# An antibody Fv against the helix and strand of ribosomal protein bS6

The surface covered by this antibody Fv ran along one face of a helix, through a short loop and onto the adjoining strands, with a second helix at its rim. It mixed hydrophobic side chains with charges of both signs, and it belonged to the bacterial small ribosomal subunit protein bS6.

Target sequence: MKKYEIMYILNANIDEETRKQVMERLHGFILANGDKIVEVNEKDWGLRDLAYEINFQSKGYYVVLTVEAENDLGVKEFERQCRIDTQNVLREMTVAL

Starting Fv: VH: QVQLVQSGGGVVQPGRSLKLSCLASGYGFDVPVINWVKQRPGRGLEWIGRIALKNGITHYNQDFKDRFTISRDKSKNTLYLQMNSLRPEDTAVYYCARETVSFLADWGQGTLVTVSS VL: DIQMTQSPSTLSASVGDRVTITCKASENIRSFLSWYQQKPGKAPKLLIYGASSLQTGVPSRFSGSGSGTDFTLTISSLQPDDFATYYCGQSDKDPWTFGQGTKVEVK

Predicted starting complex, target first:
Amino acid sequence: MKKYEIMYILNANIDEETRKQVMERLHGFILANGDKIVEVNEKDWGLRDLAYEINFQSKGYYVVLTVEAENDLGVKEFERQCRIDTQNVLREMTVAL
Amino acid sequence: QVQLVQSGGGVVQPGRSLKLSCLASGYGFDVPVINWVKQRPGRGLEWIGRIALKNGITHYNQDFKDRFTISRDKSKNTLYLQMNSLRPEDTAVYYCARETVSFLADWGQGTLVTVSS
Amino acid sequence: DIQMTQSPSTLSASVGDRVTITCKASENIRSFLSWYQQKPGKAPKLLIYGASSLQTGVPSRFSGSGSGTDFTLTISSLQPDDFATYYCGQSDKDPWTFGQGTKVEVK
Repeated sequence: MKKYEIMYILNANIDEETRKQVMERLHGFILANGDKIVEVNEKDWGLRDLAYEINFQSKGYYVVLTVEAENDLGVKEFERQCRIDTQNVLREMTVAL
Repeated sequence: QVQLVQSGGGVVQPGRSLKLSCLASGYGFDVPVINWVKQRPGRGLEWIGRIALKNGITHYNQDFKDRFTISRDKSKNTLYLQMNSLRPEDTAVYYCARETVSFLADWGQGTLVTVSS
Repeated sequence: DIQMTQSPSTLSASVGDRVTITCKASENIRSFLSWYQQKPGKAPKLLIYGASSLQTGVPSRFSGSGSGTDFTLTISSLQPDDFATYYCGQSDKDPWTFGQGTKVEVK
């Protein structure tokens, strides 16, 4: 069993309902691999400053996941989907723990 | 919001087979994981297993694995529960339910299966 | 398999009562515990997930607490709509398992 920490940053301008839908869709790619999301840590800093400007924005909505998995296939699919969803996802980082 | 519409139940004799359906509407191919749950009268809930709609990966409760098969038809956005060699103790209501972060958020209306001689 | 034991099996209560239902797991399930409400002829409805998180659309009189092996569902002031059967379920390990249910009925 391997553990991962995933931080991803959503567009700060997304309304709460759309943000929940985006989060559920993205998390679904991890769950579909049979992986377990142990924690979803949402920071209510949709207004938190970014370390540098992304897409002309200085703020983002941060989400940190802790994931348990037998392999990295779900985490890699999550990362790929984040890269495709340029409208909603500003950045994604994954660290093996 | 996702709606799960179930069908395919009925009365069958022991030893026969039955295939239950669970149609996911309100989402396209994005419904990620569906679970099947059995409820016998007065016996509570039993988890049968789950399937990821997108890729077909399944996980089973060992108690059901040898007689029950979970599958999907991605083109119809439909999940199936194939039940073989049915026994009287398989008489139950069967639910499909959408998994979100390891809990069952949206449930179908249930399908009654009656196995009687 | 992880055994889930609910107490009590049946509970008689009146509107306005504080109702407490407990759920014990046979092993540590961390906070992978959910509470479901079920009325006759209907599917279960998710109330609480992650031991203590309230599902969208669920009245705030419902609350959950606990971690590890001991969990509690509390209804702070019972309403007519709350007479139902309640199930806990663990999702830490396969196979997922459920408590036997607690029927909350009119006193």

All structures and effects on binding came from a computer model, and none was measured. H: and L: mark the binder's heavy and light chains, numbered sequentially along each chain, while target residues have no prefix. Each mutant was built from, and compared with, the incumbent, the best design up to that point.

## The helix face and the neighbouring strand

H:T100->S/L:D92->S was predicted to diminish binding sharply. H:T100, in CDR-H3, had packed against E24, while L:D92, in CDR-L3, only grazed K36. The model could not place the mutant reliably. Losing either the threonine's methyl group or a negative charge near the lysine might have been responsible.

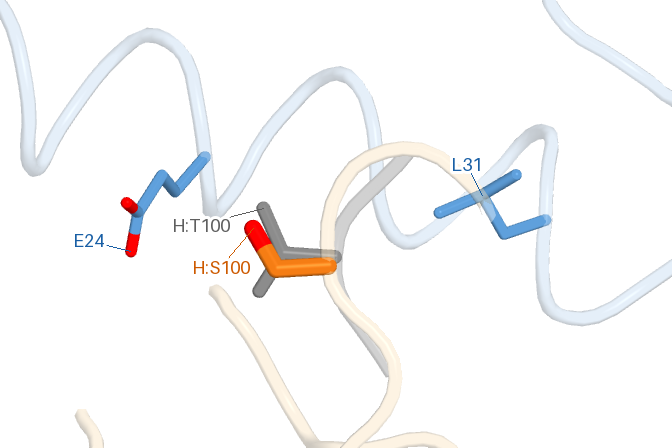
H:T100->S near E24 and L31, laid onto the incumbent's pose, with the old side chain gray, the new one orange and target residues blue. Dashes in these pictures mark polar contacts in a single prediction; the text counts only contacts that most of the models share.

With H:K54->P/L:R30->E, the modelled interface deteriorated badly. H:K54, in CDR-H2, had rested on F29, close to the like charge of R80, and L:R30, in CDR-L1, had formed a salt bridge with E68. No dependable pose emerged. Glutamate would have set acid against acid, and proline could have distorted its loop.

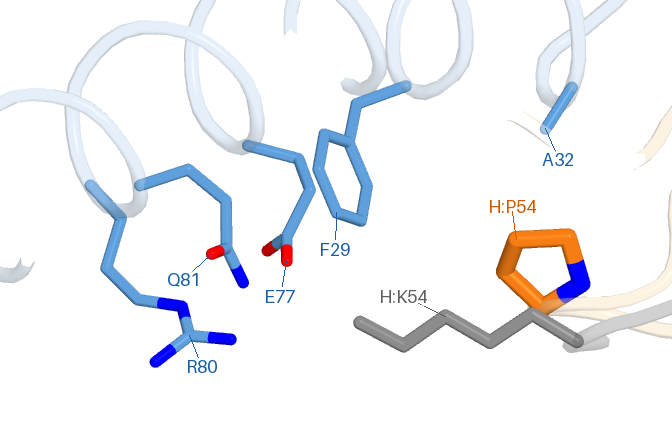
H:K54->P laid onto the incumbent's pose, beside F29, E77 and R80.

L:F32->W/L:D92->N was predicted to bind much worse. The CDR-L1 phenylalanine had lain against K36 and V38 on the strand. This pair enlarged the ring and neutralized the aspartate near K36, leaving the binder's placement uncertain.

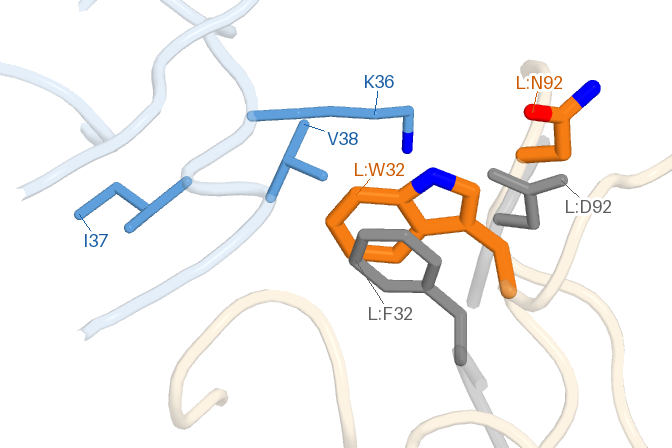
L:F32->W/L:D92->N with K36, I37 and V38.

H:V101->E/L:R30->F brought a steep fall in predicted binding. H:V101 had packed on I37 and V40, a hydrophobic patch where a carboxylate would be poorly solvated, and phenylalanine could not replace the salt bridge to E68. Either edit could explain why the model found no convincing arrangement.

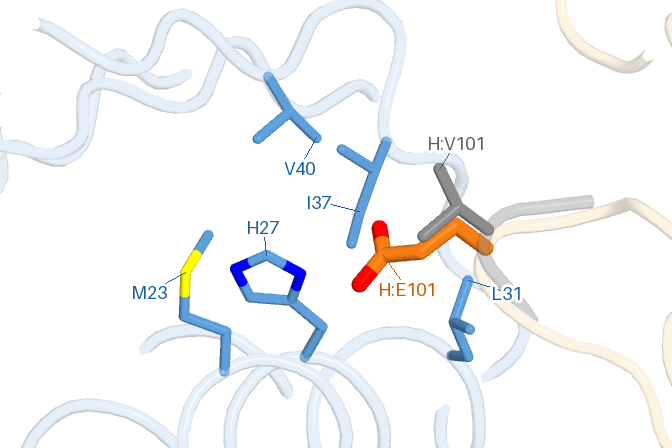
H:V101->E laid onto the incumbent's pose, near L31, I37 and V40.

For L:F32->W alone, the modelled interface also deteriorated greatly. Tryptophan was thus enough to unsettle the pose without the accompanying asparagine. The space against K36 and V38 apparently suited a phenyl ring better than a larger indole.

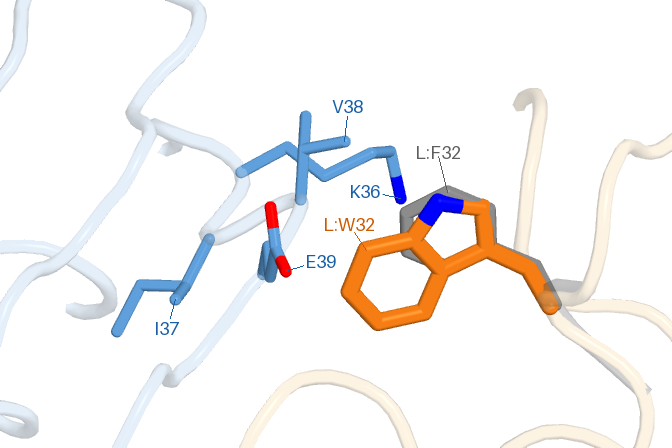
L:F32->W laid onto the incumbent's pose, alongside K36 and V38.

H:T100->R/L:S91->W was predicted to bind worse. H:T100 had packed on E24, and L:S91 had made a backbone hydrogen bond with K36. Arginine could in principle pair with E24, but the pose was too uncertain to show this. Both replacements were much larger and may have crowded the interface.

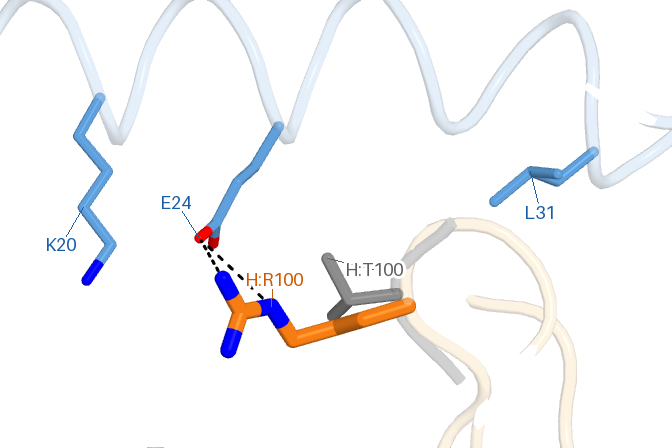
H:T100->R with K20, E24 and L31.

## Around the end of the helix

H:A52->G was predicted to boost binding, and the mutant became the incumbent. The CDR-H2 alanine had packed on the target's A32, whereas glycine scarcely reached it. Reduced contact did not explain the gain, though the loop may have settled differently in this background.

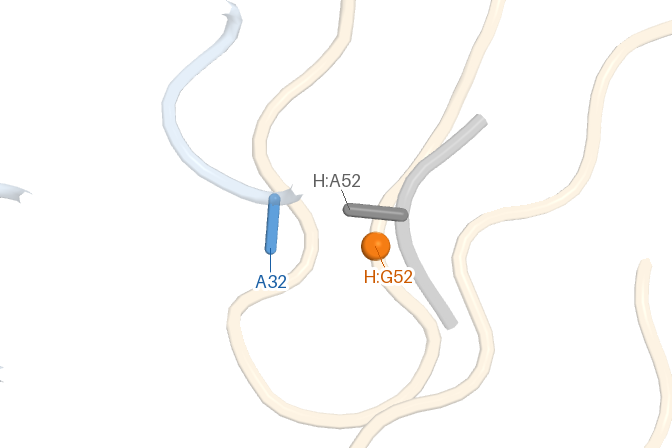
H:A52->G opposite the target's A32.

After H:I57->V/H:V101->D, the modelled interface deteriorated severely. H:I57 had only brushed A32 and N33, while H:V101 packed on I37. The mutant lacked a trustworthy pose. A second acid at H:101 had now fared poorly, consistent with a hydrophobic site, although neither was tested alone.

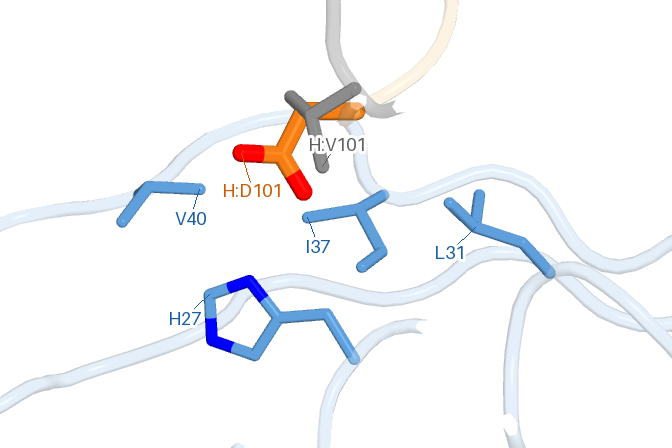
H:V101->D near L31, I37 and V40.

H:N55->I/H:I57->W was predicted to bind far worse. H:N55 had packed on A32 and hydrogen-bonded to its backbone. Isoleucine has no side-chain group for that bond, and tryptophan added bulk beside A32 and N33. With the placement unresolved, both explanations remained open.

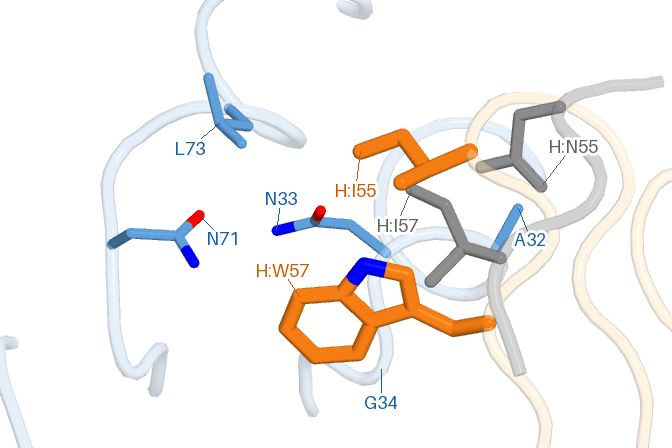
H:N55->I/H:I57->W around A32, N33 and G34.

H:G52->F/L:F32->Y diminished predicted binding by a wide margin. A large ring replaced the glycine facing A32, and the ring against K36 and V38 gained a hydroxyl. Crowding at either site was plausible, but the model did not settle on a complex.

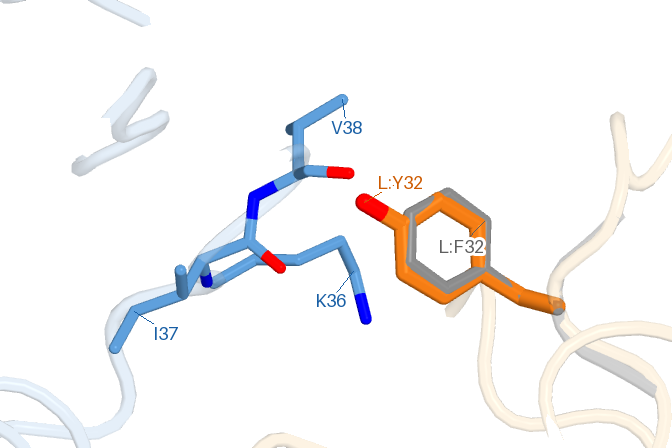
L:F32->Y laid onto the incumbent's pose, beside K36, I37 and V38.

## The K36 region and the F29 patch

The single edit L:D92->L was predicted to diminish binding greatly. The aspartate had made only glancing contact with K36, yet no reliable pose survived its replacement. Serine, asparagine and leucine had all removed its charge, so attraction to the lysine, or a role in shaping CDR-L3, may have mattered more than the contact suggested.

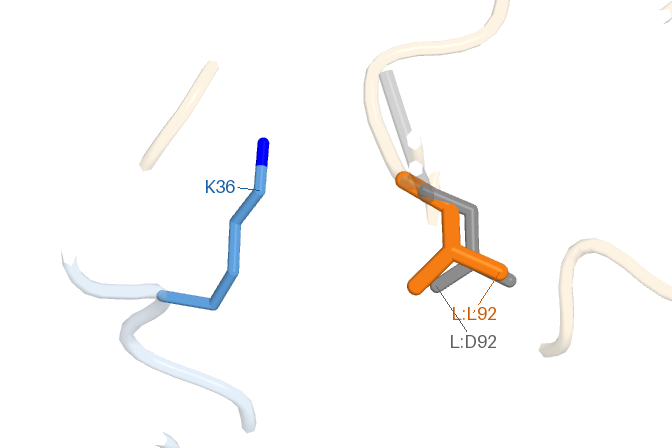
L:D92->L next to K36.

With H:K54->F/H:F103->Y, the modelled interface improved, making this the new incumbent. H:F54 kept the packing on F29 and added packing on E77, and the positive charge near R80 was gone. Elsewhere, L:T56 gained a hydrogen bond to K20. Neither residue at H:103 touched the target steadily, so the new ring at H:54 was the more obvious explanation, but the two edits were never separated.

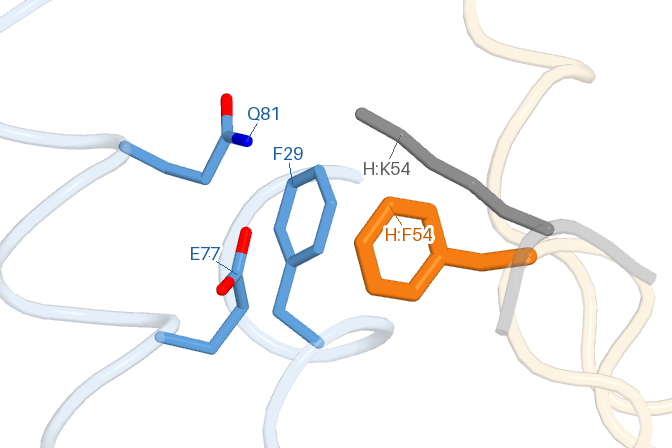
H:K54->F with F29, E77 and Q81.

L:F32->Y/L:S91->A was predicted to bind much worse. Tyrosine still packed on K36 and V38, and alanine retained the backbone hydrogen bond to K36. The losses lay farther away, where H:V101 left V40 and L:T56 lost its bond to K20. Small light-chain changes may have shifted how the whole Fv sat.

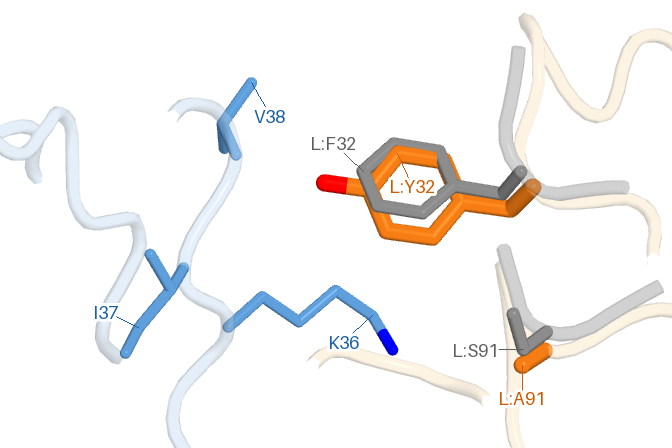
L:F32->Y/L:S91->A against K36, I37 and V38.

The modelled interface deteriorated heavily with H:N55->Y/L:R30->Y. These edits replaced the amide that bonded to the A32 backbone and the charge that paired with E68. Tyrosine probably suited neither job, and the docking became uncertain.

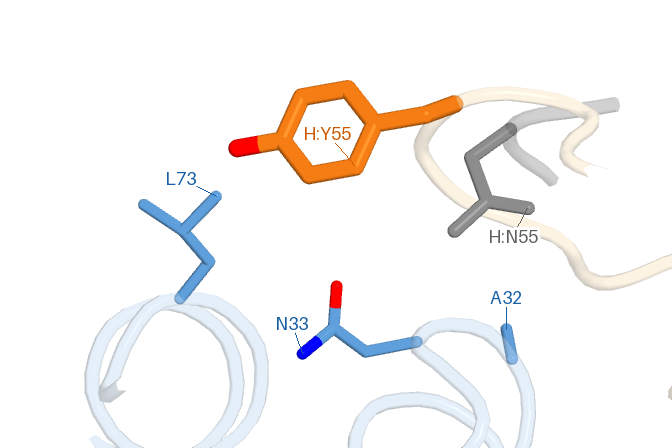
H:N55->Y laid onto the incumbent's pose, near A32, N33 and L73.

## The heavy-chain loops along the site

H:Y27->R/L:R30->K led to a large drop in predicted binding. In CDR-H1, arginine preserved the tyrosine's packing on Q21 and added a hydrogen bond to it. L:K30, however, lost the E68 salt bridge and sat near the like charge of K36. L:D92 gained a salt bridge and a backbone hydrogen bond to K36, while L:S91 lost its own bond. The new polar contacts evidently did not compensate, and keeping a positive charge at L:30 had not preserved its partner.

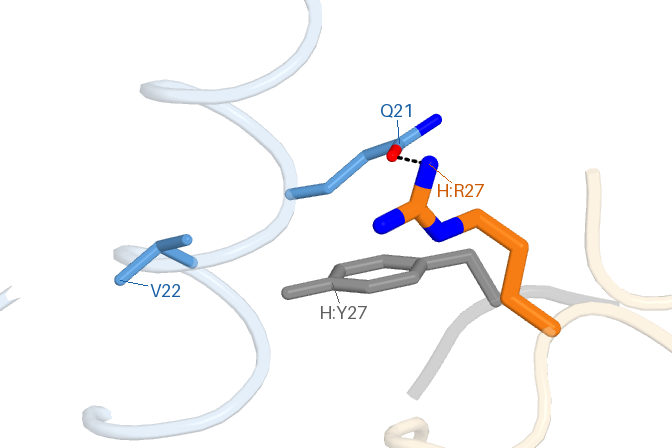
H:Y27->R beside Q21 and V22.

H:F54->L/H:S102->R was predicted to bind far worse. H:F54 had covered F29 and E77, and H:S102, in CDR-H3, had hydrogen-bonded to K36. Leucine offered less surface, while arginine would have brought a bulky positive group toward the lysine. The model gave no secure pose in which to check either idea.

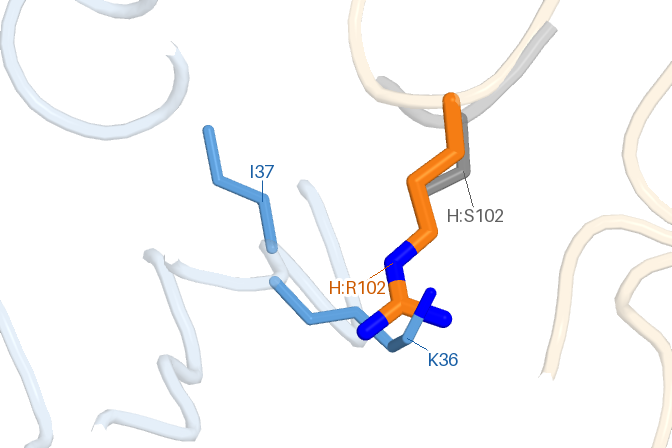
H:S102->R laid onto the incumbent's pose, near K36 and I37.

H:P32->F/H:G52->A was predicted to boost binding and replaced the incumbent. The restored alanine packed on the target's A32 again, although H:V33 lost its contact there and L:T56 lost its bond to K20. Neither proline nor phenylalanine at H:32 touched the target steadily, so any contribution was probably indirect, perhaps through the shape of CDR-H1. Since glycine had earlier beaten alanine, the gain could not simply be credited to the returning methyl group.

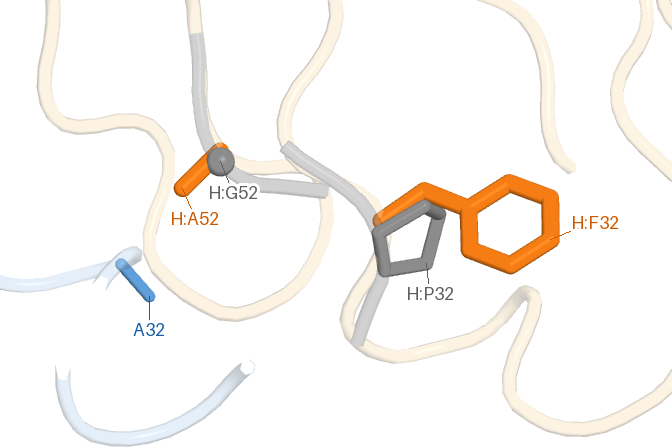
H:P32->F/H:G52->A with the target's A32.

## What this surface asks of a binder

That mutant was the best design overall. It carried H:P32->F/H:K54->F/H:F103->Y relative to the start, had a confidently modelled interface, and was predicted to bind far better than the starting Fv.

Final Fv: VH: QVQLVQSGGGVVQPGRSLKLSCLASGYGFDVFVINWVKQRPGRGLEWIGRIALFNGITHYNQDFKDRFTISRDKSKNTLYLQMNSLRPEDTAVYYCARETVSYLADWGQGTLVTVSS VL: DIQMTQSPSTLSASVGDRVTITCKASENIRSFLSWYQQKPGKAPKLLIYGASSLQTGVPSRFSGSGSGTDFTLTISSLQPDDFATYYCGQSDKDPWTFGQGTKVEVK

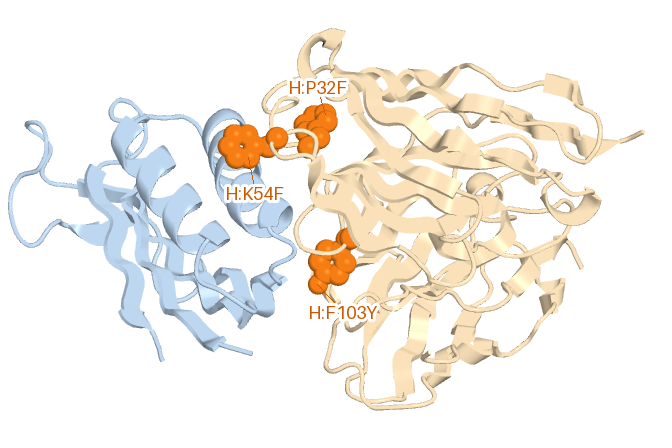
The whole final complex, with the target pale blue, the binder pale orange and side chains that differ from the start as orange spheres.

Along the helix, the predictions favored hydrophobic packing flanked by matched charges. H:Y27 lay on Q21, V22 and R25, H:V31 on R25, G28 and F29, and H:V33 on L31. H:D30 paired with R25, and H:R98 with E24, where H:T100 also packed. Of these binder positions, only H:27 and H:100 were varied.

Near the helix end, the favored design had an aromatic ring at H:54 against F29, A32 and E77, a small residue at H:52, and an asparagine at H:55 to bond with the A32 backbone. On the strands, the predictions favored valine at H:101 against I37 and V40, phenylalanine at L:32 against K36 and V38, and arginine at L:30 for E68. Around K36, they favored keeping the small H:S102 and L:S91 and the acidic L:D92.

The clearest things to avoid, each predicted to diminish binding on its own, were tryptophan at L:32 and leucine at L:92. Evidence from paired edits also argued, less firmly, against acids at H:101, tyrosine at L:32, bulk at H:52 or H:102, and replacing H:N55 or L:R30.